User: My target is a eukaryotic peptidylprolyl isomerase: MGVTVQQITPGNGQTYPKKGQVVVVHYTGTLENGQKFDSSRDRGQPFKFRIGHQEVIKGWDEGVAKMSIGERAILTCSPDYGYGAIGYPGVIPPNAKLIFDVELIKLE
My starting design is this nanobody: DVQLVESGGGLVQPGGSLRLSCAASGFTFSLAVMGWFRQAPGKEREFIGSIRASTGRIFYAVSEKGRFTISRDNSKNTLYLQMNSLRPEDTAVYYCAANLDIVRLYYDYWGQGTLVTVSS

A model of the two together, with the target as the first chain:
Amino acid sequence: MGVTVQQITPGNGQTYPKKGQVVVVHYTGTLENGQKFDSSRDRGQPFKFRIGHQEVIKGWDEGVAKMSIGERAILTCSPDYGYGAIGYPGVIPPNAKLIFDVELIKLE
Amino acid sequence: DVQLVESGGGLVQPGGSLRLSCAASGFTFSLAVMGWFRQAPGKEREFIGSIRASTGRIFYAVSEKGRFTISRDNSKNTLYLQMNSLRPEDTAVYYCAANLDIVRLYYDYWGQGTLVTVSS
């Protein structure tokens, strides 16, 4: 049912992303069975996106907005907040719950 | 800078074959999902298929009739589309595309396209 955010490491508790800001994160994504499907950490480069503009799955637009700078958290996304009934062919199966270990590094 | 450059397009007779290449640079090719698309005149861009470069796992669009084969060579950072038994309706601009972070809802990067014309 949407996205849940379980804090691992607190952030600064004061600076939260606002719609239209560019956020910079590291993440590792796994399926419910623990299988990793993607990681910016494996690429050695942080991922950037403009929050609140549907550039990313819905679980991220809503979930990362609840994190402050420096925070590391587990985002658990229901299928409709991920890739839904279609999935991402060859990578994400249909109706998959997605689990992300996300670190909010900074805003730009 | 990410660059995708298609090549291998041209004029080909019906029933013929053509192999398209997409040279990629500016990103770690083996970690991407690569895709082929085409756009015929007056039509919307059509997905042909994709390949997860790290695993070689391929997905073809439901409409694909089995005449096209996607492959890649990670050592050359190159994506391929082998097209066989070509028909006039295959005439289109063919694009390669890359998605580097699959949480993004679309392919981030696109080539300029290569024109394939199937005509007598």
How does it sit on the target?

Model: The structures and outcomes here are all predictions, with no measured affinities behind them. Numbering runs sequentially along each chain, without an antibody scheme.

The binder's CDR3 reaches into a largely aromatic pocket. Its I102 lies against target F37, D38, Y88, V91 and I92, its V103 against target F47, W60 and F100, and its L105 along the target's E55 to I57 loop. Binder D101 forms a salt bridge with target R43, on a helix that CDR1 also touches, while CDR2 rests on the target's P89 and G90. Each mutant is compared with the parent, meaning the best design so far.

User: What does N99L/V103F do?

Model: It ranks far lower. In the parent's CDR3, N99 hydrogen bonds to target Y88 and V103 sits among the pocket's rings. The mutant cannot be placed reliably. Phenylalanine may crowd the pocket and leucine cannot make that side-chain bond, so either edit could be responsible.

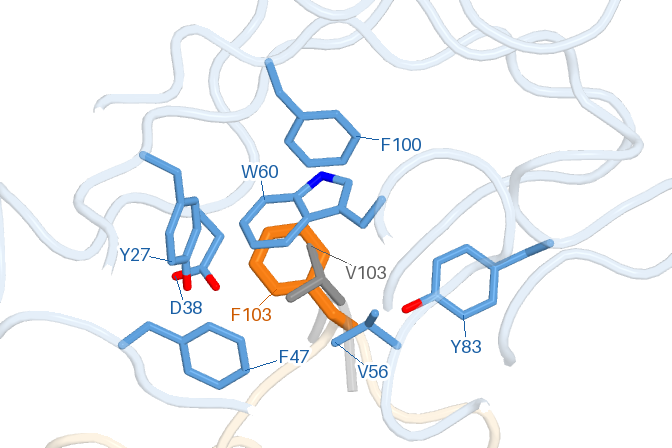
V103F is shown near target F47, W60 and F100, with the old side chain gray, the new one orange and target residues blue. Only one of the repeated predictions is pictured each time, with dashes for its possible hydrogen bonds; the discussion ignores those that don't recur across predictions.

User: And L100Q?

Model: This edit is predicted to be severely damaging. Binder L100 hydrogen bonds to target R43 through its backbone, which glutamine could also do, yet no dependable binding mode emerges. That contact does not explain the loss; perhaps leucine helps shape CDR3.

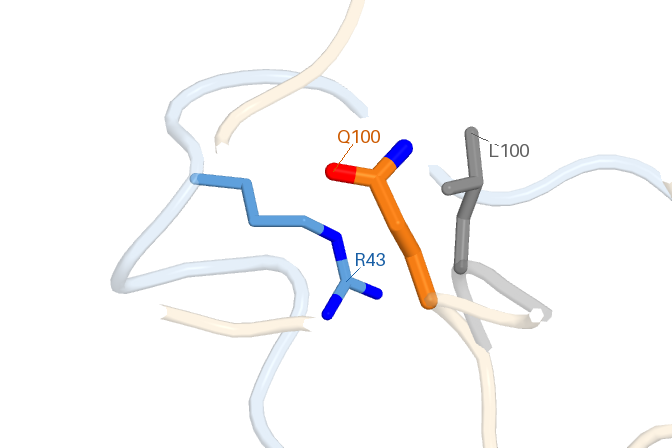
L100Q is shown beside target R43.

User: How does V103P/Y106F fare?

Model: It is predicted to bind much more weakly. Binder V103 makes a backbone hydrogen bond with target I57, and binder Y106 leans on target E55. The mutant's placement is uncertain. Proline restricts the backbone and could distort the loop tip, though its effect is not separated from that of Y106F.

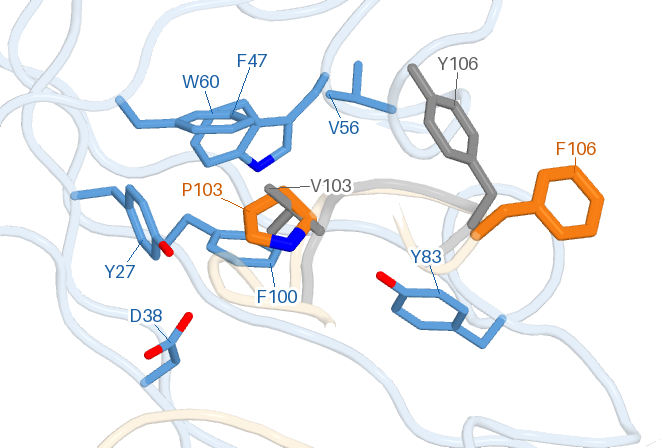
V103P/Y106F is shown with target Y27, F47, W60 and Y83.

User: What about D101I/L105F?

Model: The pair ranks lower. Isoleucine at 101 touches target R43 and F47 but gives up the salt bridge and a hydrogen bond to target Y27. Phenylalanine at 105 leaves the target's E55 to I57 loop for Y83 and Y88. Backbone bonds to target R43, E55 and I57 disappear, suggesting that the new packing does not repay the lost anchoring.

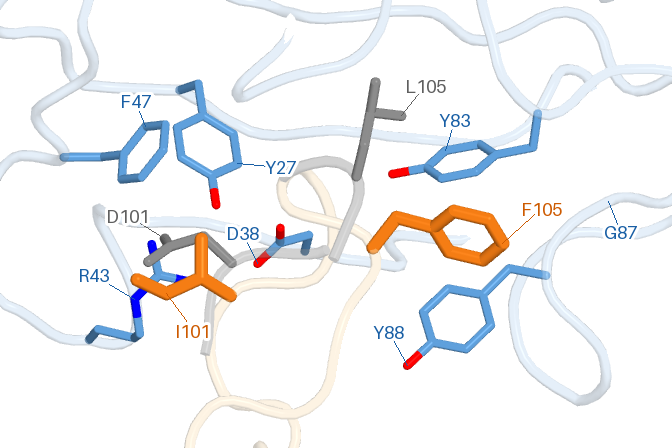
D101I/L105F is shown with target R43, F47, Y83 and Y88.

User: What happens with N99K?

Model: It ranks higher and becomes the parent. Lysine packs against target Y88, where asparagine made a hydrogen bond. Nearby, target Y83 gains contact with binder L105 and switches its hydrogen bond from the backbone of binder V103 to that of R104. The long side chain may suit the tyrosine ring while letting CDR3 settle differently.

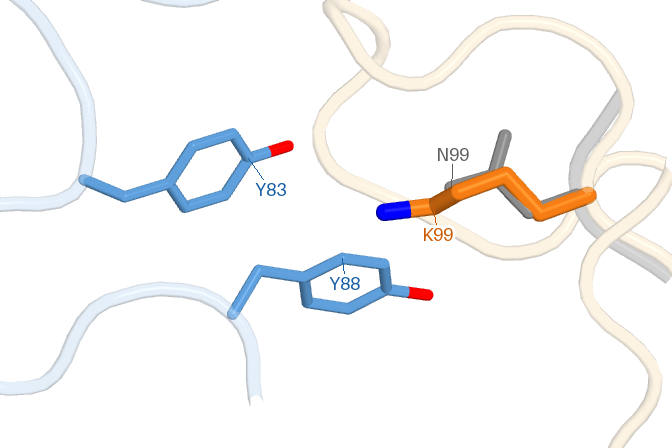
N99K is shown beside target Y83 and Y88.

User: And T28I?

Model: Tighter binding is predicted, so the edit is carried forward with N99K. Threonine at this CDR1 position has no lasting contact with the target, whereas isoleucine rests against target R43. It plausibly covers the hydrocarbon part of the arginine, extending the interface beyond the pocket.

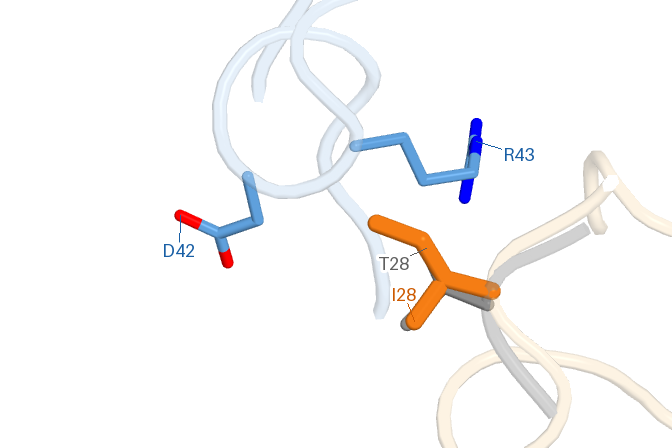
T28I is shown near target D42 and R43.

User: How does L31E/D101V compare?

Model: It ranks far below the parent. In CDR1, L31 lies against target D42 and R43, but glutamate only grazes R43 and may be repelled by D42. Valine at 101 keeps contact with target F47 while losing the bonds to target Y27 and R43. Both edits loosen contact with the same helix, and their shares cannot be separated.

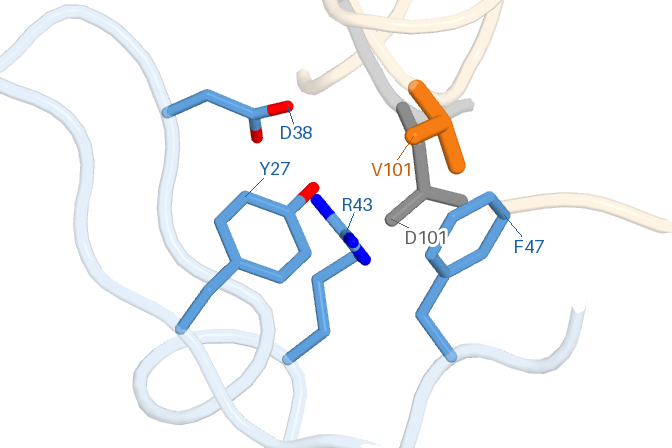
D101V is shown with target Y27, D38, R43 and F47.

User: What does V33F do?

Model: It is predicted to be damaging. This CDR1 residue keeps its contact with target Y88 and now reaches target D38. However, binder K99 loses the hydrogen bond it makes to Y88 in the current parent, binder R104 loses its bond to target Y83, and binder L31 leaves target D42. The ring seems to displace its neighbours.

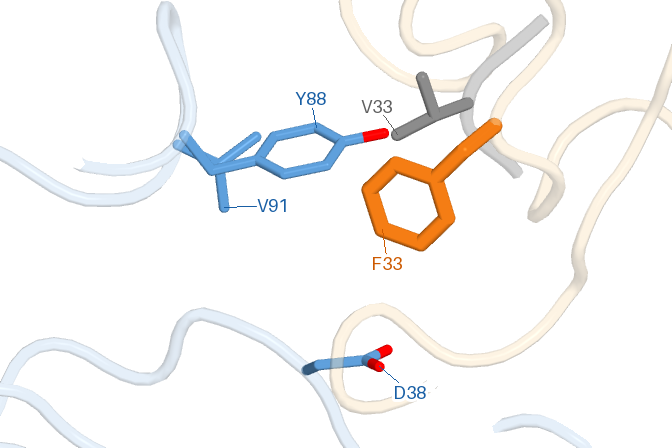
V33F is shown with target D38, Y88 and V91.

User: And L105G?

Model: Predicted binding is much weaker. Binder L105 covers target E55, V56, I57 and Y83 and pairs its backbone with that of E55. The mutant has no trustworthy pose. Glycine probably both removes that packing and makes CDR3 more flexible.

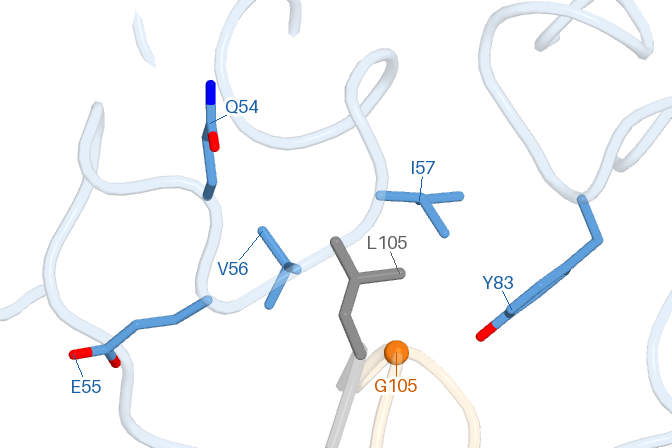
L105G is shown with target E55, V56, I57 and Y83.

User: What about D101N/R104E?

Model: The pair is predicted to be advantageous, and both edits join the parent. Asparagine at 101 keeps the hydrogen bond to target Y27 and replaces the salt bridge to target R43 with a hydrogen bond, without putting a negative charge beside target D38. Glutamate at 104 retains contact with target F47 and Y83 but loses arginine's bonds to target K48 and E55. Binder V33 and Y106 also lose their packing. Relief of repulsion near D38 may outweigh these losses, but neither edit is assessed alone.

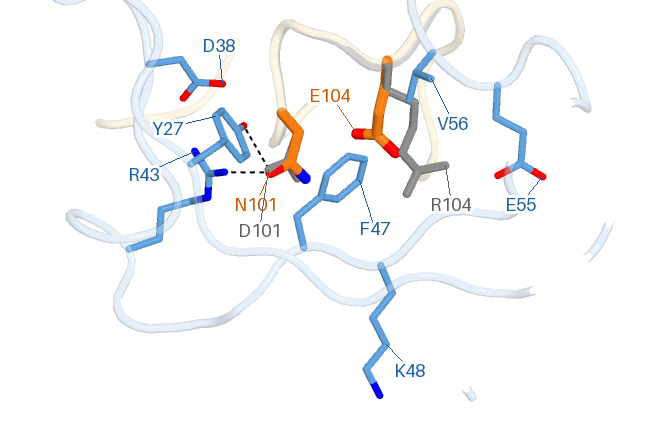
D101N/R104E is shown with target Y27, D38, R43, F47 and E55.

User: How does K99M fare?

Model: It ranks much lower. Methionine still lies against target Y88 but lacks lysine's hydrogen bond to it. Packing also lapses between binder N101 and target Y27, and between binder V103 and target I57. Together with N99K, this suggests that the position benefits from both length and a polar tip.

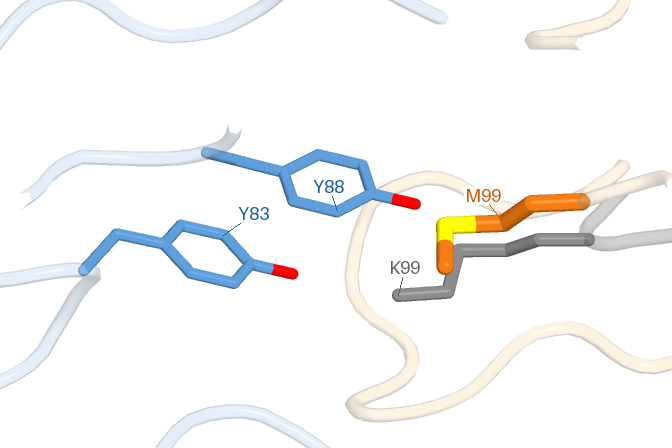
K99M is shown beside target Y83 and Y88.

User: And N101Q/V103L?

Model: These edits are predicted to be highly damaging. In the parent, N101 bonds to target Y27 and R43, while V103 fits against target F47, I57, W60 and F100. The mutant's contacts are too uncertain to read. Each edit keeps the chemistry but adds a carbon, so at least one site may have little spare room.

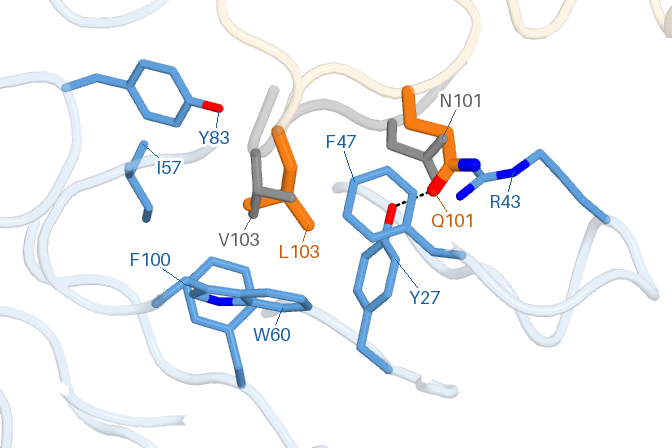
N101Q/V103L is shown with target Y27, R43, F47 and W60.

User: What happens with R52L/I102F?

Model: It is predicted to bind far more weakly. In CDR2, leucine keeps contact with target V91 but loses arginine's hydrogen bond to the backbone of target F37. Phenylalanine at 102 keeps isoleucine's packing partners, yet trades a backbone bond to target Y83 for packing. Binder K99 shifts its bond from target Y88 to Y83, and binder N101 loses its bond to target Y27. The larger ring may disturb this network, although R52L could contribute too.

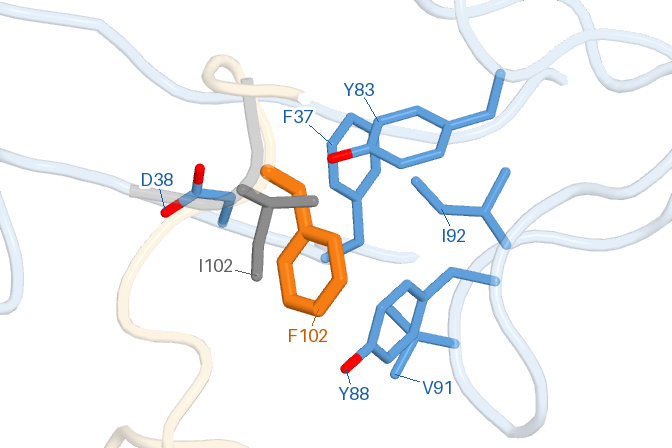
I102F is shown among target F37, D38, Y83, Y88, V91 and I92.

User: What about I102P?

Model: This mutant ranks far lower. Binder I102 combines broad nonpolar packing with backbone bonds to target D38 and Y83. No convincing arrangement is found with proline, which lacks a backbone NH and probably cannot reproduce either that bonding pattern or isoleucine's reach.

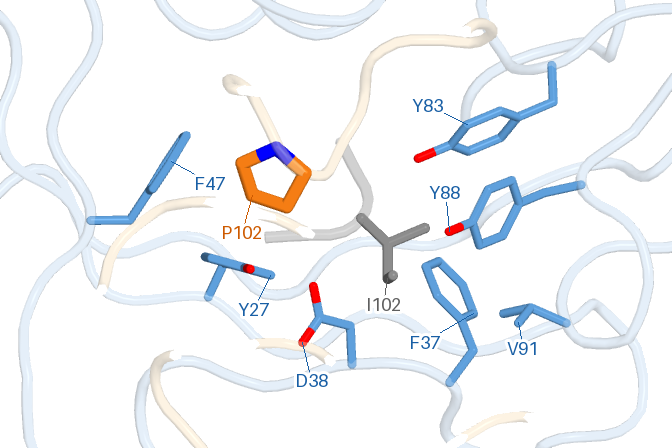
I102P is shown with target F37, D38, Y83 and Y88.

User: How does N101V/L105F compare?

Model: Much weaker binding is predicted. Valine at 101 touches target F47 but cannot hydrogen bond to target Y27 or R43. Phenylalanine at 105 keeps leucine's contacts and adds target Q54, while binder K99 loses its bond to target Y88 and binder V103 leaves F47. Every mutant with a nonpolar residue at 101 ranks lower, which suggests a need for polarity, though each carries another edit.

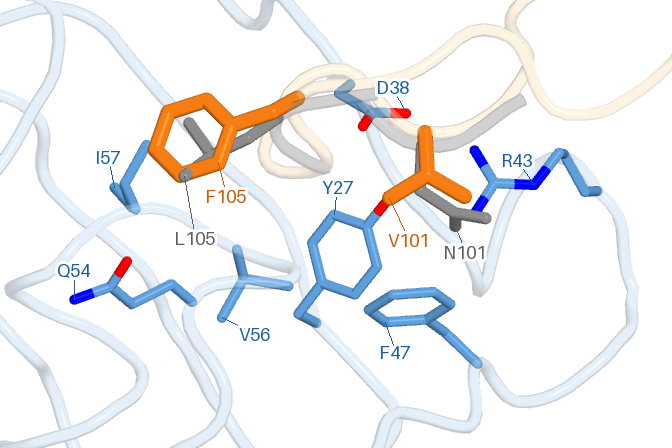
N101V/L105F is shown with target Y27, R43, F47, Q54 and I57.

User: And F59L/Y107R?

Model: The pair is predicted to be very damaging. In the parent, F59 of CDR2 rests on target P89, and Y107 of CDR3 only brushes target Y88. The mutant cannot be positioned with confidence. Losing an aromatic ring against proline may matter, or Y107 may support the binder's own loop; the contacts do not settle which.

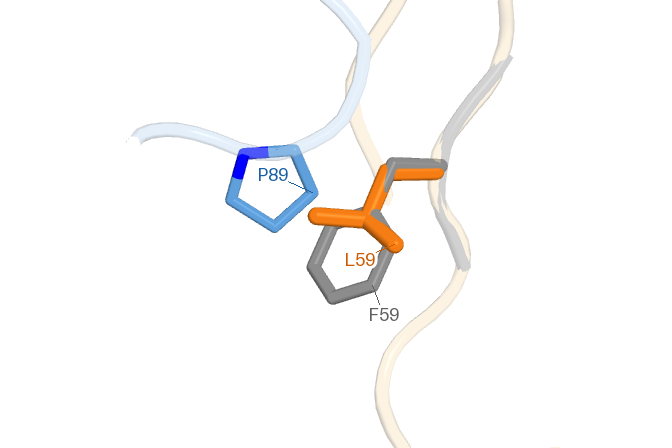
F59L is shown beside target P89, with the mutant laid onto the parent's pose.

User: What does L31F do?

Model: It ranks lower than the parent. Phenylalanine touches target D42 and R43 as leucine does, but binder I28 loses its packing against R43, as does binder N101 against target Y27. The extra bulk appears to cost neighbouring contacts without adding a partner.

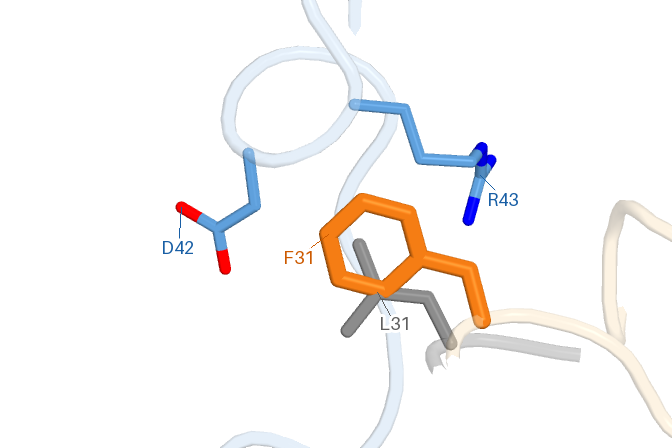
L31F is shown beside target D42 and R43.

User: Which design ranks highest overall?

Model: T28I/N99K/D101N/R104E ranks far above the start and has a confidently predicted interface. Its sequence is: DVQLVESGGGLVQPGGSLRLSCAASGFIFSLAVMGWFRQAPGKEREFIGSIRASTGRIFYAVSEKGRFTISRDNSKNTLYLQMNSLRPEDTAVYYCAAKLNIVELYYDYWGQGTLVTVSS

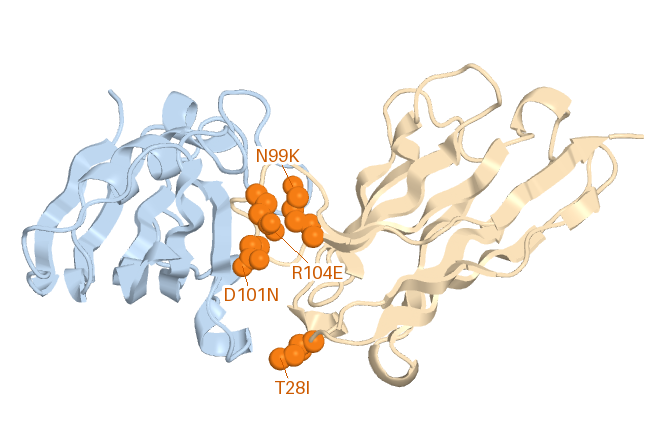
The final complex is shown with the target pale blue, the binder pale orange and the side chains that differ from the start as orange spheres.

User: What does this target want from a binder?

Model: The predictions favor a CDR3 that fills the pocket with moderately sized aliphatic side chains, I102, V103 and L105, while its backbone bonds to target D38, E55, I57 and Y83. Beside these, they favor a long, polar-tipped K99 against target Y88 and, apparently, a small, neutral N101 that bonds to target Y27 and R43 without repelling D38. Binder E104 is supported only in combination with N101.

At the rim, they favor binder I28 and L31 against the target helix bearing R43, with L100 retained. Binder R52 and F59 supply CDR2's main side-chain contacts, though neither is varied alone. The predictions disfavor aromatic bulk at binder positions 31 and 33, proline at 102 and glycine at 105. Less directly, the paired edits argue against larger residues at 102 or 103, proline at 103 and nonpolar residues at 101.